# Fitting a nanobody to a Finegoldia ATPase domain

The surface this nanobody covers is mostly helical, with exposed hydrophobic side chains lying among polar and charged ones. It belongs to a histidine kinase/HSP90-like ATPase domain-containing protein from Finegoldia, and the sequence may represent just one domain.

Target: MEEFRLSFQNEKENVSLIRLSASFIAMKCGFSVDDIEDIKLCASECLNLQRNRSKIIDCTMTIDDESLTLIFKLDGFNPRENNEKDKISEMIIQSLMDEYEINGSEIKVIKNRK

Starting nanobody, a 120-residue VHH: QVQLVESGGGLVQPGGSLRLSCAASGFTLSDSITTWVRQAPGKGPEWIAVIQPSGGTARTDSTKGRFTISRDNAKNTLYLQMTSLKPEDTALYYCAKIDIDPDTDHKIYRGPGTQVTVSS

In silico complex, binder last:
Amino acid sequence: MEEFRLSFQNEKENVSLIRLSASFIAMKCGFSVDDIEDIKLCASECLNLQRNRSKIIDCTMTIDDESLTLIFKLDGFNPRENNEKDKISEMIIQSLMDEYEINGSEIKVIKNRK
Amino acid sequence: QVQLVESGGGLVQPGGSLRLSCAASGFTLSDSITTWVRQAPGKGPEWIAVIQPSGGTARTDSTKGRFTISRDNAKNTLYLQMTSLKPEDTALYYCAKIDIDPDTDHKIYRGPGTQVTVSS
């Protein structure tokens, strides 16, 4: 099991950092091209959900034999207070990943190796 | 030119079924994120379901599993299968292509929509 941690300001221009990191890690671990694209897009949507809710994004990426897991830690997200922009982002994430869980301070997504 | 044209709407009784179609041109459905959206009179748009290039799907909980998105890649056509229709499903339904730009919000290309009216 490998673990990678990133911490950066929650700014629009920093989306590339997470996309590049997730893409590199998924490629290194043998995910298919289609799965890598899903992972990159999912990472972007997770940041979109967070953009106006915390100043700092703390992301942990964990790889084992079965899956890649991304965990974003942040302040004060309430999934029951959805607007339509958040709703489409959540639906996109759910359609891309094998597992999706969000609570008040954390987004967790999992893509299984195929 | 990206173009989306919906069809299959109409008047249907409660409990009925409809299948909406969306003919896409100017792009390949299987390379794009595509979705169904509905808008009832006086309300904001509501995202119904989405399908990814990879074939992964998700749908809104608000329809309680009654609506299913699918596509036929050979016909470049997106579908929404609607069952157990209720009066509250009355809305303009349209399909859309979503482009995600890393530097901006989503870019959305939509069709003119097809009206679904559920009434006795």

All structures and binding effects here are computed rather than measured, so they may be mistaken. Numbering runs sequentially along each chain, without an antibody scheme. Each round mutates the current lead, meaning the best binder so far, and mutations carry forward only when they improve on it.

## CDR3 and CDR2 against the helices

Round 1 makes I100T/D105A in CDR3. Binder Ile100 rests against target Leu41 and Glu45, while binder Asp105 forms salt bridges with target Arg51 and Lys85. The predicted binding outcome, compared with the starting design, is a wash. Thr100 keeps the Leu41 contact, and Ala105 only grazes Lys85. The salt bridges may therefore be worth little, although the two mutations could be offsetting each other.

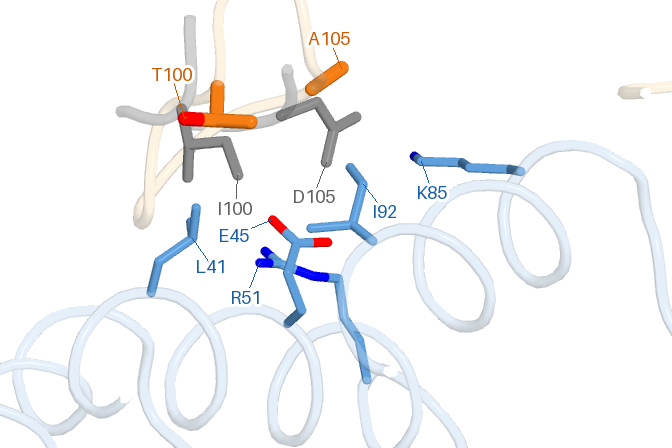
I100T/D105A near target Leu41, Glu45, Arg51 and Lys85, with old side chains in gray, new ones in orange and target residues in blue. These views use one predicted model apiece and draw its polar contacts as dashes; the text goes by what most predictions agree on, which may be fewer bonds.

Round 2 changes the binder by Q52M in CDR2, where Gln52 hydrogen-bonds to target Ser95 and lies against both Ser95 and Leu96. What follows for predicted binding is impairment. Met52 keeps both neighbors and also reaches target Ile92, but the hydrogen bond is gone. The extra hydrophobic contact probably fails to repay the loss of a polar partner for the serine.

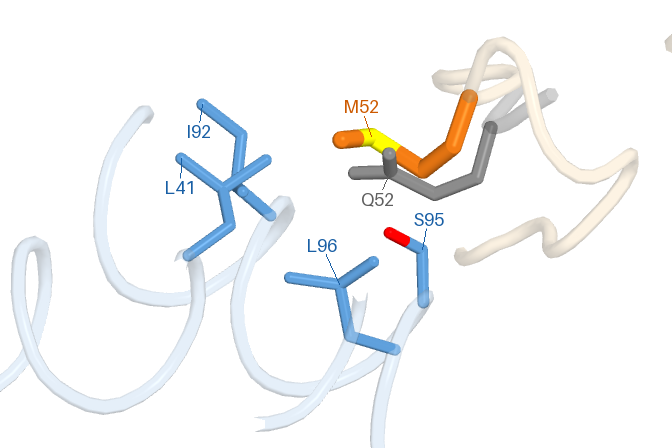
Q52M beside target Ile92, Ser95 and Leu96.

Round 3 pairs a CDR2 and a CDR3 mutation, G56V/P102M. Binder Gly56 just brushes target Ser95, and binder Pro102 leans on target Arg19. In simulations of the complex, the variant is predicted to bind far less favorably than the current lead. No reliable binding arrangement emerges, so there are no new contacts to interpret, and neither mutation can be singled out.

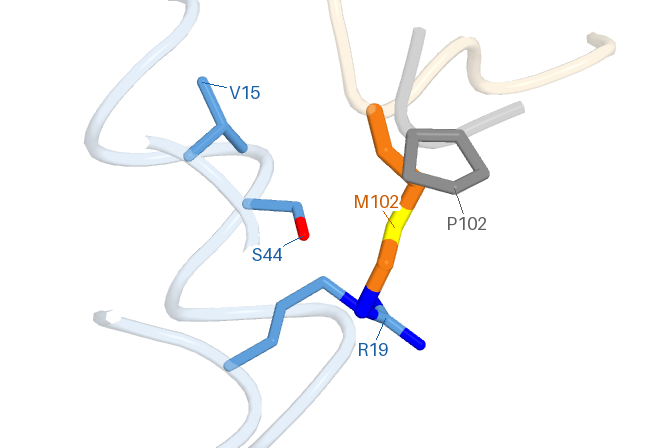
P102M with target Val15, Arg19 and Ser44.

Round 4 brings A58M/D105P. The binder's Ala58, in CDR2, nestles against target Met91, Gln94 and Ser95, and its Asp105 pairs with target Arg51 and Lys85. Carrying both mutations, the modelled complex appears much less stable than with the current lead, and the binder's placement becomes uncertain. Methionine might crowd the helix, or proline might restrict the CDR3 backbone, but this pair cannot separate those possibilities.

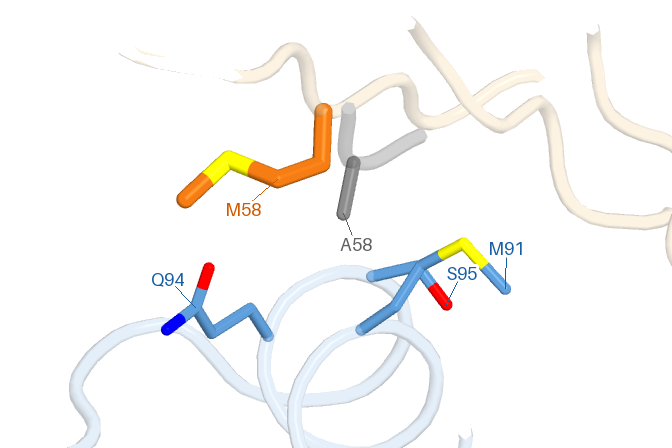
A58M facing target Met91, Gln94 and Ser95.

Round 5 assesses A58E, replacing that same methyl group beside target Met91, Gln94 and Ser95. The binder is predicted to underperform the current lead. Glu58 touches the same residues, while a backbone hydrogen bond from the binder's framework Trp47 to target Glu84 disappears. A likely cost is fitting a longer, charged side chain into a snug spot where it gains no salt bridge.

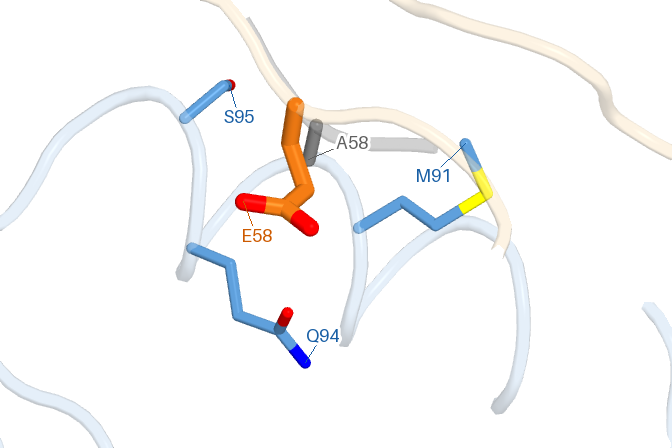
A58E alongside target Met91, Gln94 and Ser95.

Round 6 uses D105E to lengthen the binder acid that pairs with target Arg51 and Lys85. Against the current lead, the computed outcome is a draw. Glu105 finds no lasting partner, which again suggests that these salt bridges add little, as is common for charge pairs exposed to water. Binder Trp47 also loses its backbone hydrogen bond to target Glu84, so that loss alone is a poor explanation for the previous round.

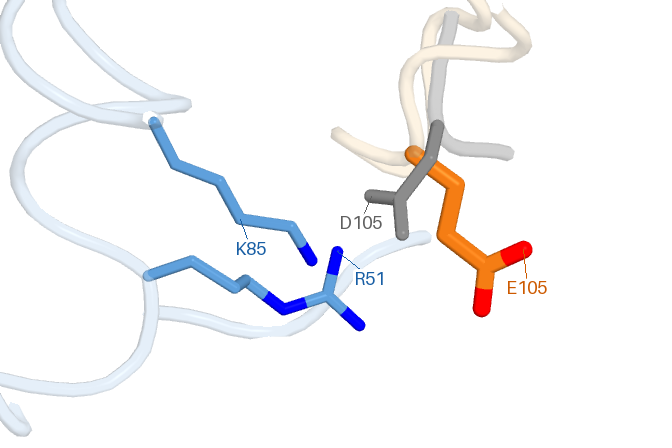
D105E near target Arg51 and Lys85.

Round 7 alters two CDR2 positions with Q52M/A58F. Between them, the original glutamine and alanine cover target Met91, Gln94, Ser95 and Leu96. The expected consequence is weaker binding. Both replacements still touch that stretch, but the hydrogen bond to Ser95 is missing, as are binder Trp47's hydrogen bonds to target Glu84. Since Q52M is unfavorable alone, the phenylalanine's share is unclear, though it evidently provides no rescue.

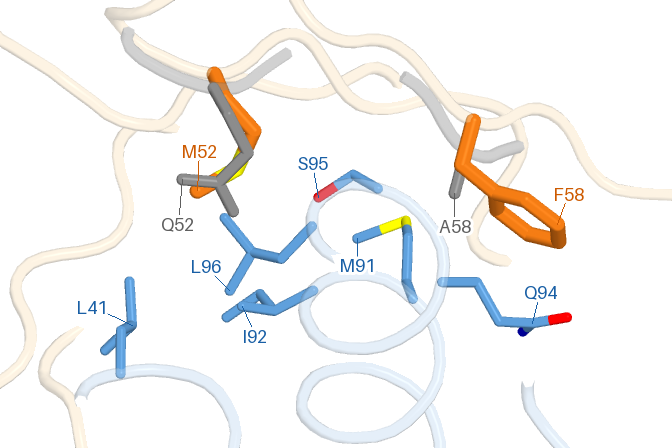
Q52M/A58F against target Met91, Gln94, Ser95 and Leu96.

## CDR1 and the middle of CDR3

Round 8 introduces S32A in CDR1, where binder Ser32 has no persistent contact with the target. In simulations, the variant is computed to bind about as favorably as the current lead. Ala32 makes no lasting contact either, so the hydroxyl seems to matter little to the interface.

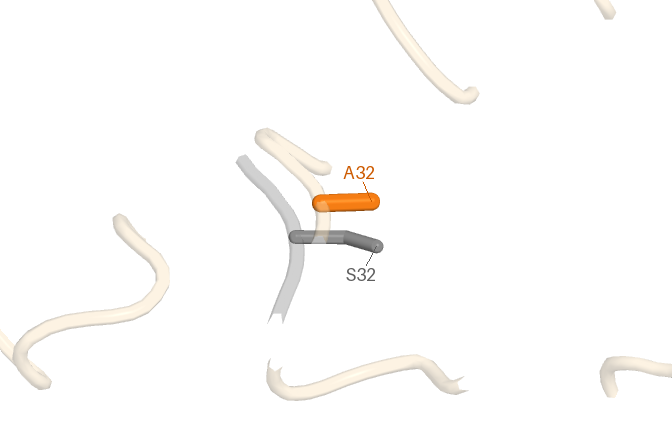
S32A, with no target residue close enough to draw.

Round 9 makes P102E, replacing the CDR3 proline that sits against target Arg19. With this mutation, the modelled complex appears more stable than with the current lead, and the variant takes over that role.

Glu102 itself only skims target Val15 and Arg19. The new bonds form next door: the backbone of binder Asp103 hydrogen-bonds to target Arg51, and binder Thr104 bonds to target Asn48 through both backbone and side chain. Meanwhile, binder Ile100 loses touch with target Glu45. Removing the proline ring plausibly lets the loop settle differently, and an acid may suit the neighborhood of Arg19 even without a salt bridge.

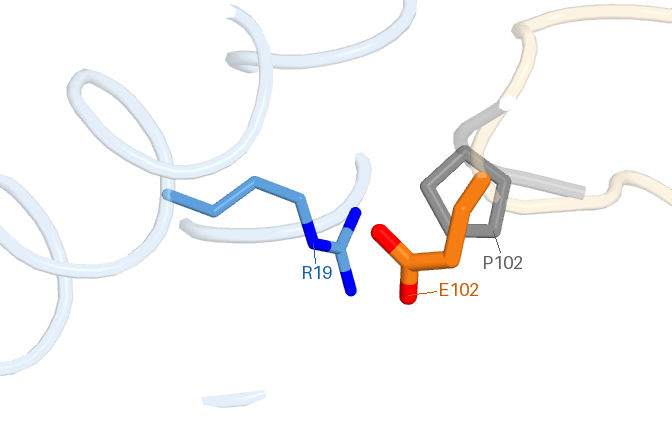
P102E next to target Arg19.

## The CDR2 edge and the CDR3 loop

Round 10 assesses G56A on the lead that now carries P102E, adding a methyl where binder Gly56 lightly meets target Ser95. The binder falls short of the current lead in predicted binding. Ala56 remains a marginal contact, while binder Ala58 loses target Met91, and binder Asp103 and Thr104 lose hydrogen bonds to target Arg51. Such scattered changes suggest a shift in how the nanobody sits, although the contacts do not reveal why.

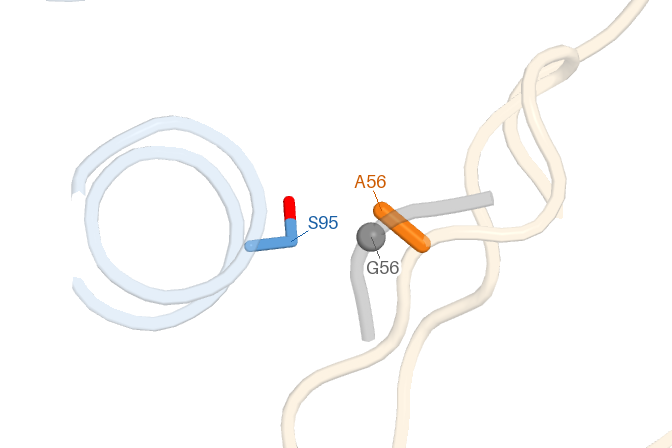
G56A beside target Ser95.

Round 11 installs two histidines, G56H/I100H. In the current lead, Gly56 grazes target Ser95 and Ile100 contacts target Leu41. The predicted result for binding is essentially a tie. Each histidine keeps its predecessor's contact, though binder Asp103 loses its backbone bond to target Arg51. Position 56 can thus hold a larger residue, at least in this pairing, which argues against a strict need for glycine.

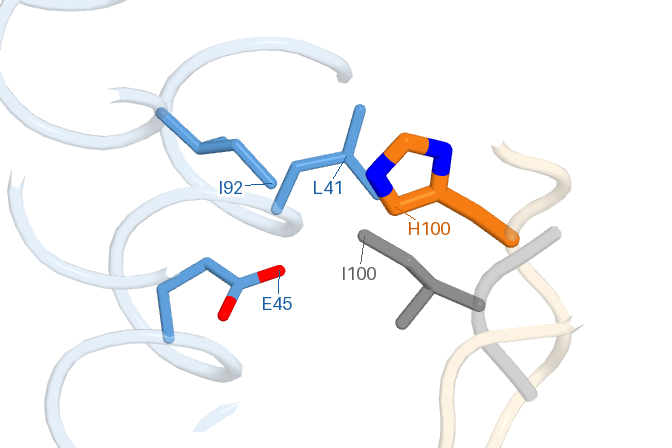
I100H among target Leu41, Glu45 and Ile92.

Round 12 changes the binder by A58I, at the alanine facing target Met91, Gln94 and Ser95. What follows is a severe impairment of predicted binding, with no dependable placement on the target. Isoleucine branches close to the backbone and probably cannot fit where the methyl does. Limited room would also be consistent with the glutamate, methionine and phenylalanine variants.

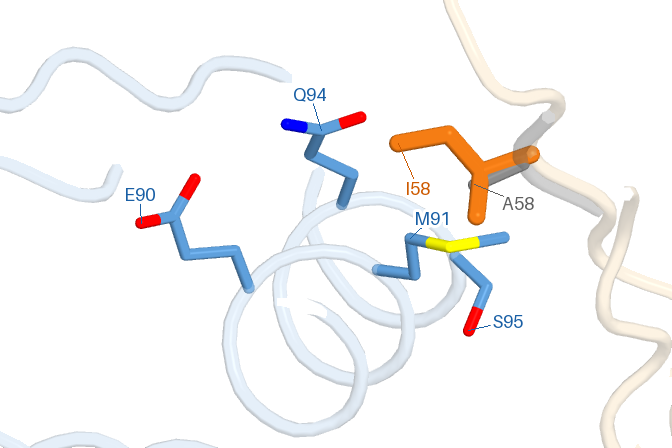
A58I laid onto the earlier design's pose, near target Glu90, Met91, Gln94 and Ser95.

Round 13 tries E102F, exchanging the binder glutamate that skims target Val15 and Arg19 for an aromatic ring. In simulations of the complex, this variant is predicted to bind less favorably than the current lead. Phe102 lies against Arg19, but binder Thr104 loses its hydrogen bonds to target Asn48 and Arg51. Simply removing proline therefore seems insufficient. Both proline and phenylalanine settle on Arg19, and perhaps that draws the loop away from Asn48.

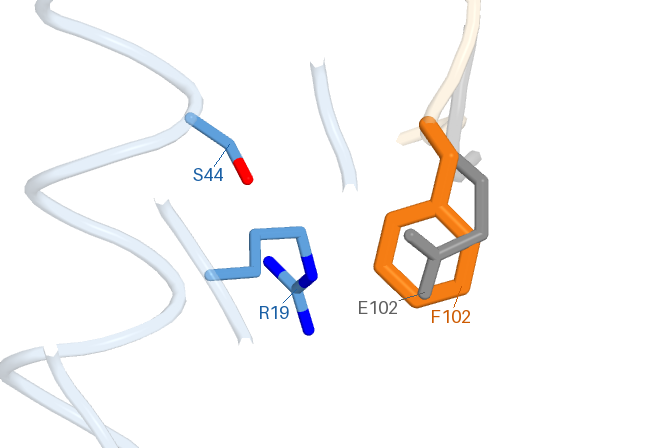
E102F with target Arg19 and Ser44.

Round 14 makes G56Y at the CDR2 glycine on the fringe of target Ser95. Carrying tyrosine, the computed complex appears far less stable than with the current lead. The binder has no well-defined position, so contacts cannot explain the result. Glycine allows backbone angles that other residues disfavor, but given the tolerated histidine pair, neither that nor bulk is a complete explanation.

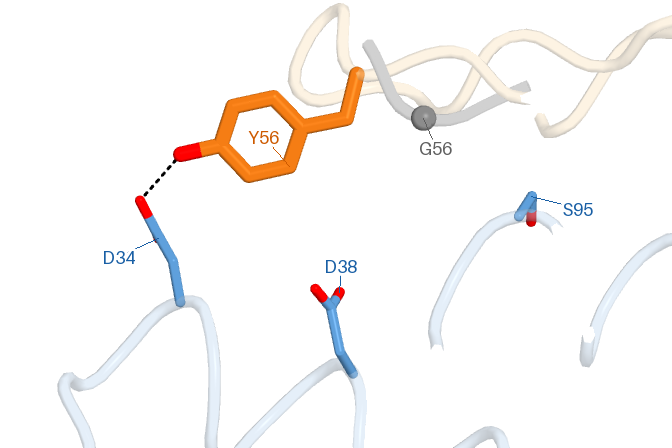
G56Y near target Asp34, Asp38 and Ser95.

Round 15 assesses Q52M/D103L. Binder Gln52 hydrogen-bonds to target Ser95, while binder Asp103 forms a salt bridge with target Lys12 and a backbone hydrogen bond with target Arg51. The variant is predicted to underperform the current lead by a wide margin.

Met52 again reaches target Ile92 and Leu103 still touches Lys12, but all those polar interactions vanish, along with binder Thr104's bonds to target Asn48 and Arg51. Stripping polar contacts from two loops at once is the likely problem, though D103L is never tested alone.

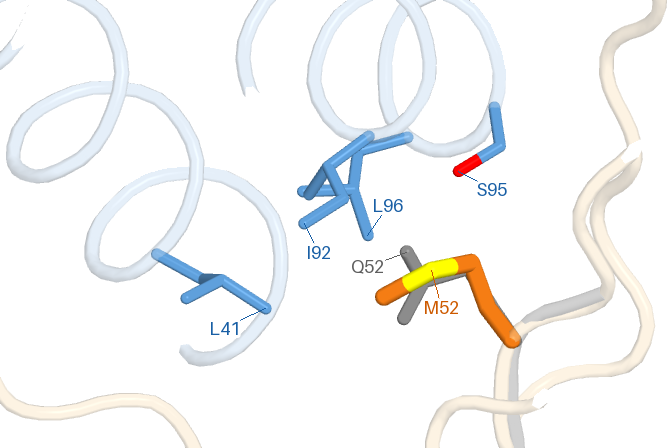
Q52M amid target Leu41, Ile92, Ser95 and Leu96.

## Along the target helix from Asp34 to Asn48

Round 16 combines T104N/I108V in CDR3. Binder Thr104 hydrogen-bonds to target Asn48 and Arg51, whereas binder Ile108 has no sustained target contact. The predicted binding outcome, relative to the current lead, is a large gain, and both mutations carry forward.

Asn104 gives up Arg51 but keeps the bonds to Asn48, fits against target Val15 and Ser44, and hydrogen-bonds to the Ser44 backbone. Elsewhere, binder Ile33 now meets target Ile92, and binder His106 meets target Ser89. Val108 remains without a steady partner. An amide reaches farther than threonine's hydroxyl and has separate donor and acceptor groups, making Asn104 an attractive explanation, but the pair must share the credit.

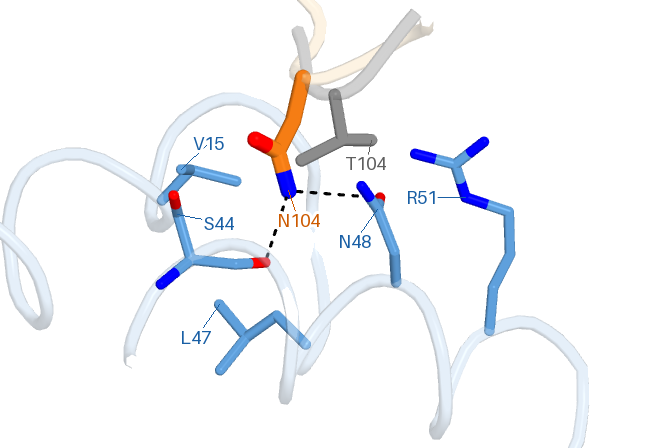
T104N among target Val15, Ser44, Leu47, Asn48 and Arg51.

Round 17 changes the binder by S54L in CDR2, where Ser54 hydrogen-bonds to target Asp38. No net effect on predicted binding follows, so the current lead stays. Leu54 loses that bond and rests against target Asp34 instead, perhaps trading one modest interaction for another.

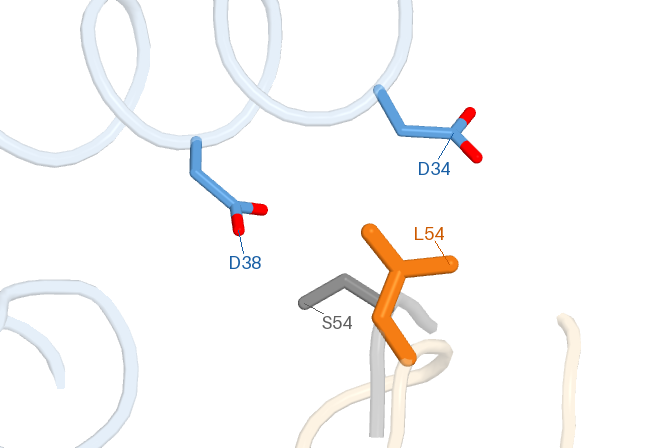
S54L beside target Asp34 and Asp38.

## The whole interface

The best design overall carries P102E/T104N/I108V. It is predicted to bind far better than the starting nanobody, and its interface is modelled with confidence.

Final sequence: QVQLVESGGGLVQPGGSLRLSCAASGFTLSDSITTWVRQAPGKGPEWIAVIQPSGGTARTDSTKGRFTISRDNAKNTLYLQMTSLKPEDTALYYCAKIDIDEDNDHKVYRGPGTQVTVSS

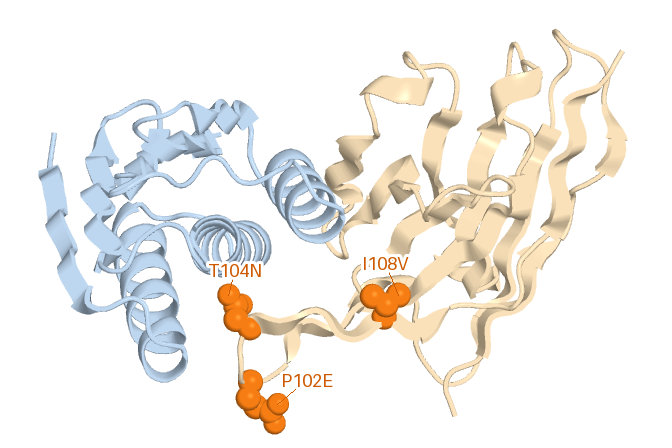
The whole final complex, with the target in pale blue, the binder in pale orange and the side chains changed by P102E/T104N/I108V as orange spheres.

The predictions favor a binder that covers the target's hydrophobic Ile88, Met91 and Ile92 and places polar partners around them. The binder's Ile33, Trp47, Val50 and Ile98 supply that cover, although none is tested by mutation. In CDR2, the preference is for a hydrogen-bonding glutamine at 52, facing target Ser95, and a small alanine at 58. Glycine is the safest choice at 56, while 54 accepts serine or leucine.

In CDR3, the predictions favor a polar run of Glu102, Asp103 and Asn104, the last tested only alongside Val108. This stretch lies against target Lys12 and Val15 and hydrogen-bonds to target Ser44, Asn48 and Arg51, with binder His106 engaging target Glu45 nearby. Binder positions 100 and 105 look more forgiving.

The things to avoid, by these predictions, are bulk at binder position 58, most of the replacements tried at 56, and hydrophobic swaps at 52, 102 and possibly 103, where added contact with the target does not appear to make up for lost hydrogen bonds.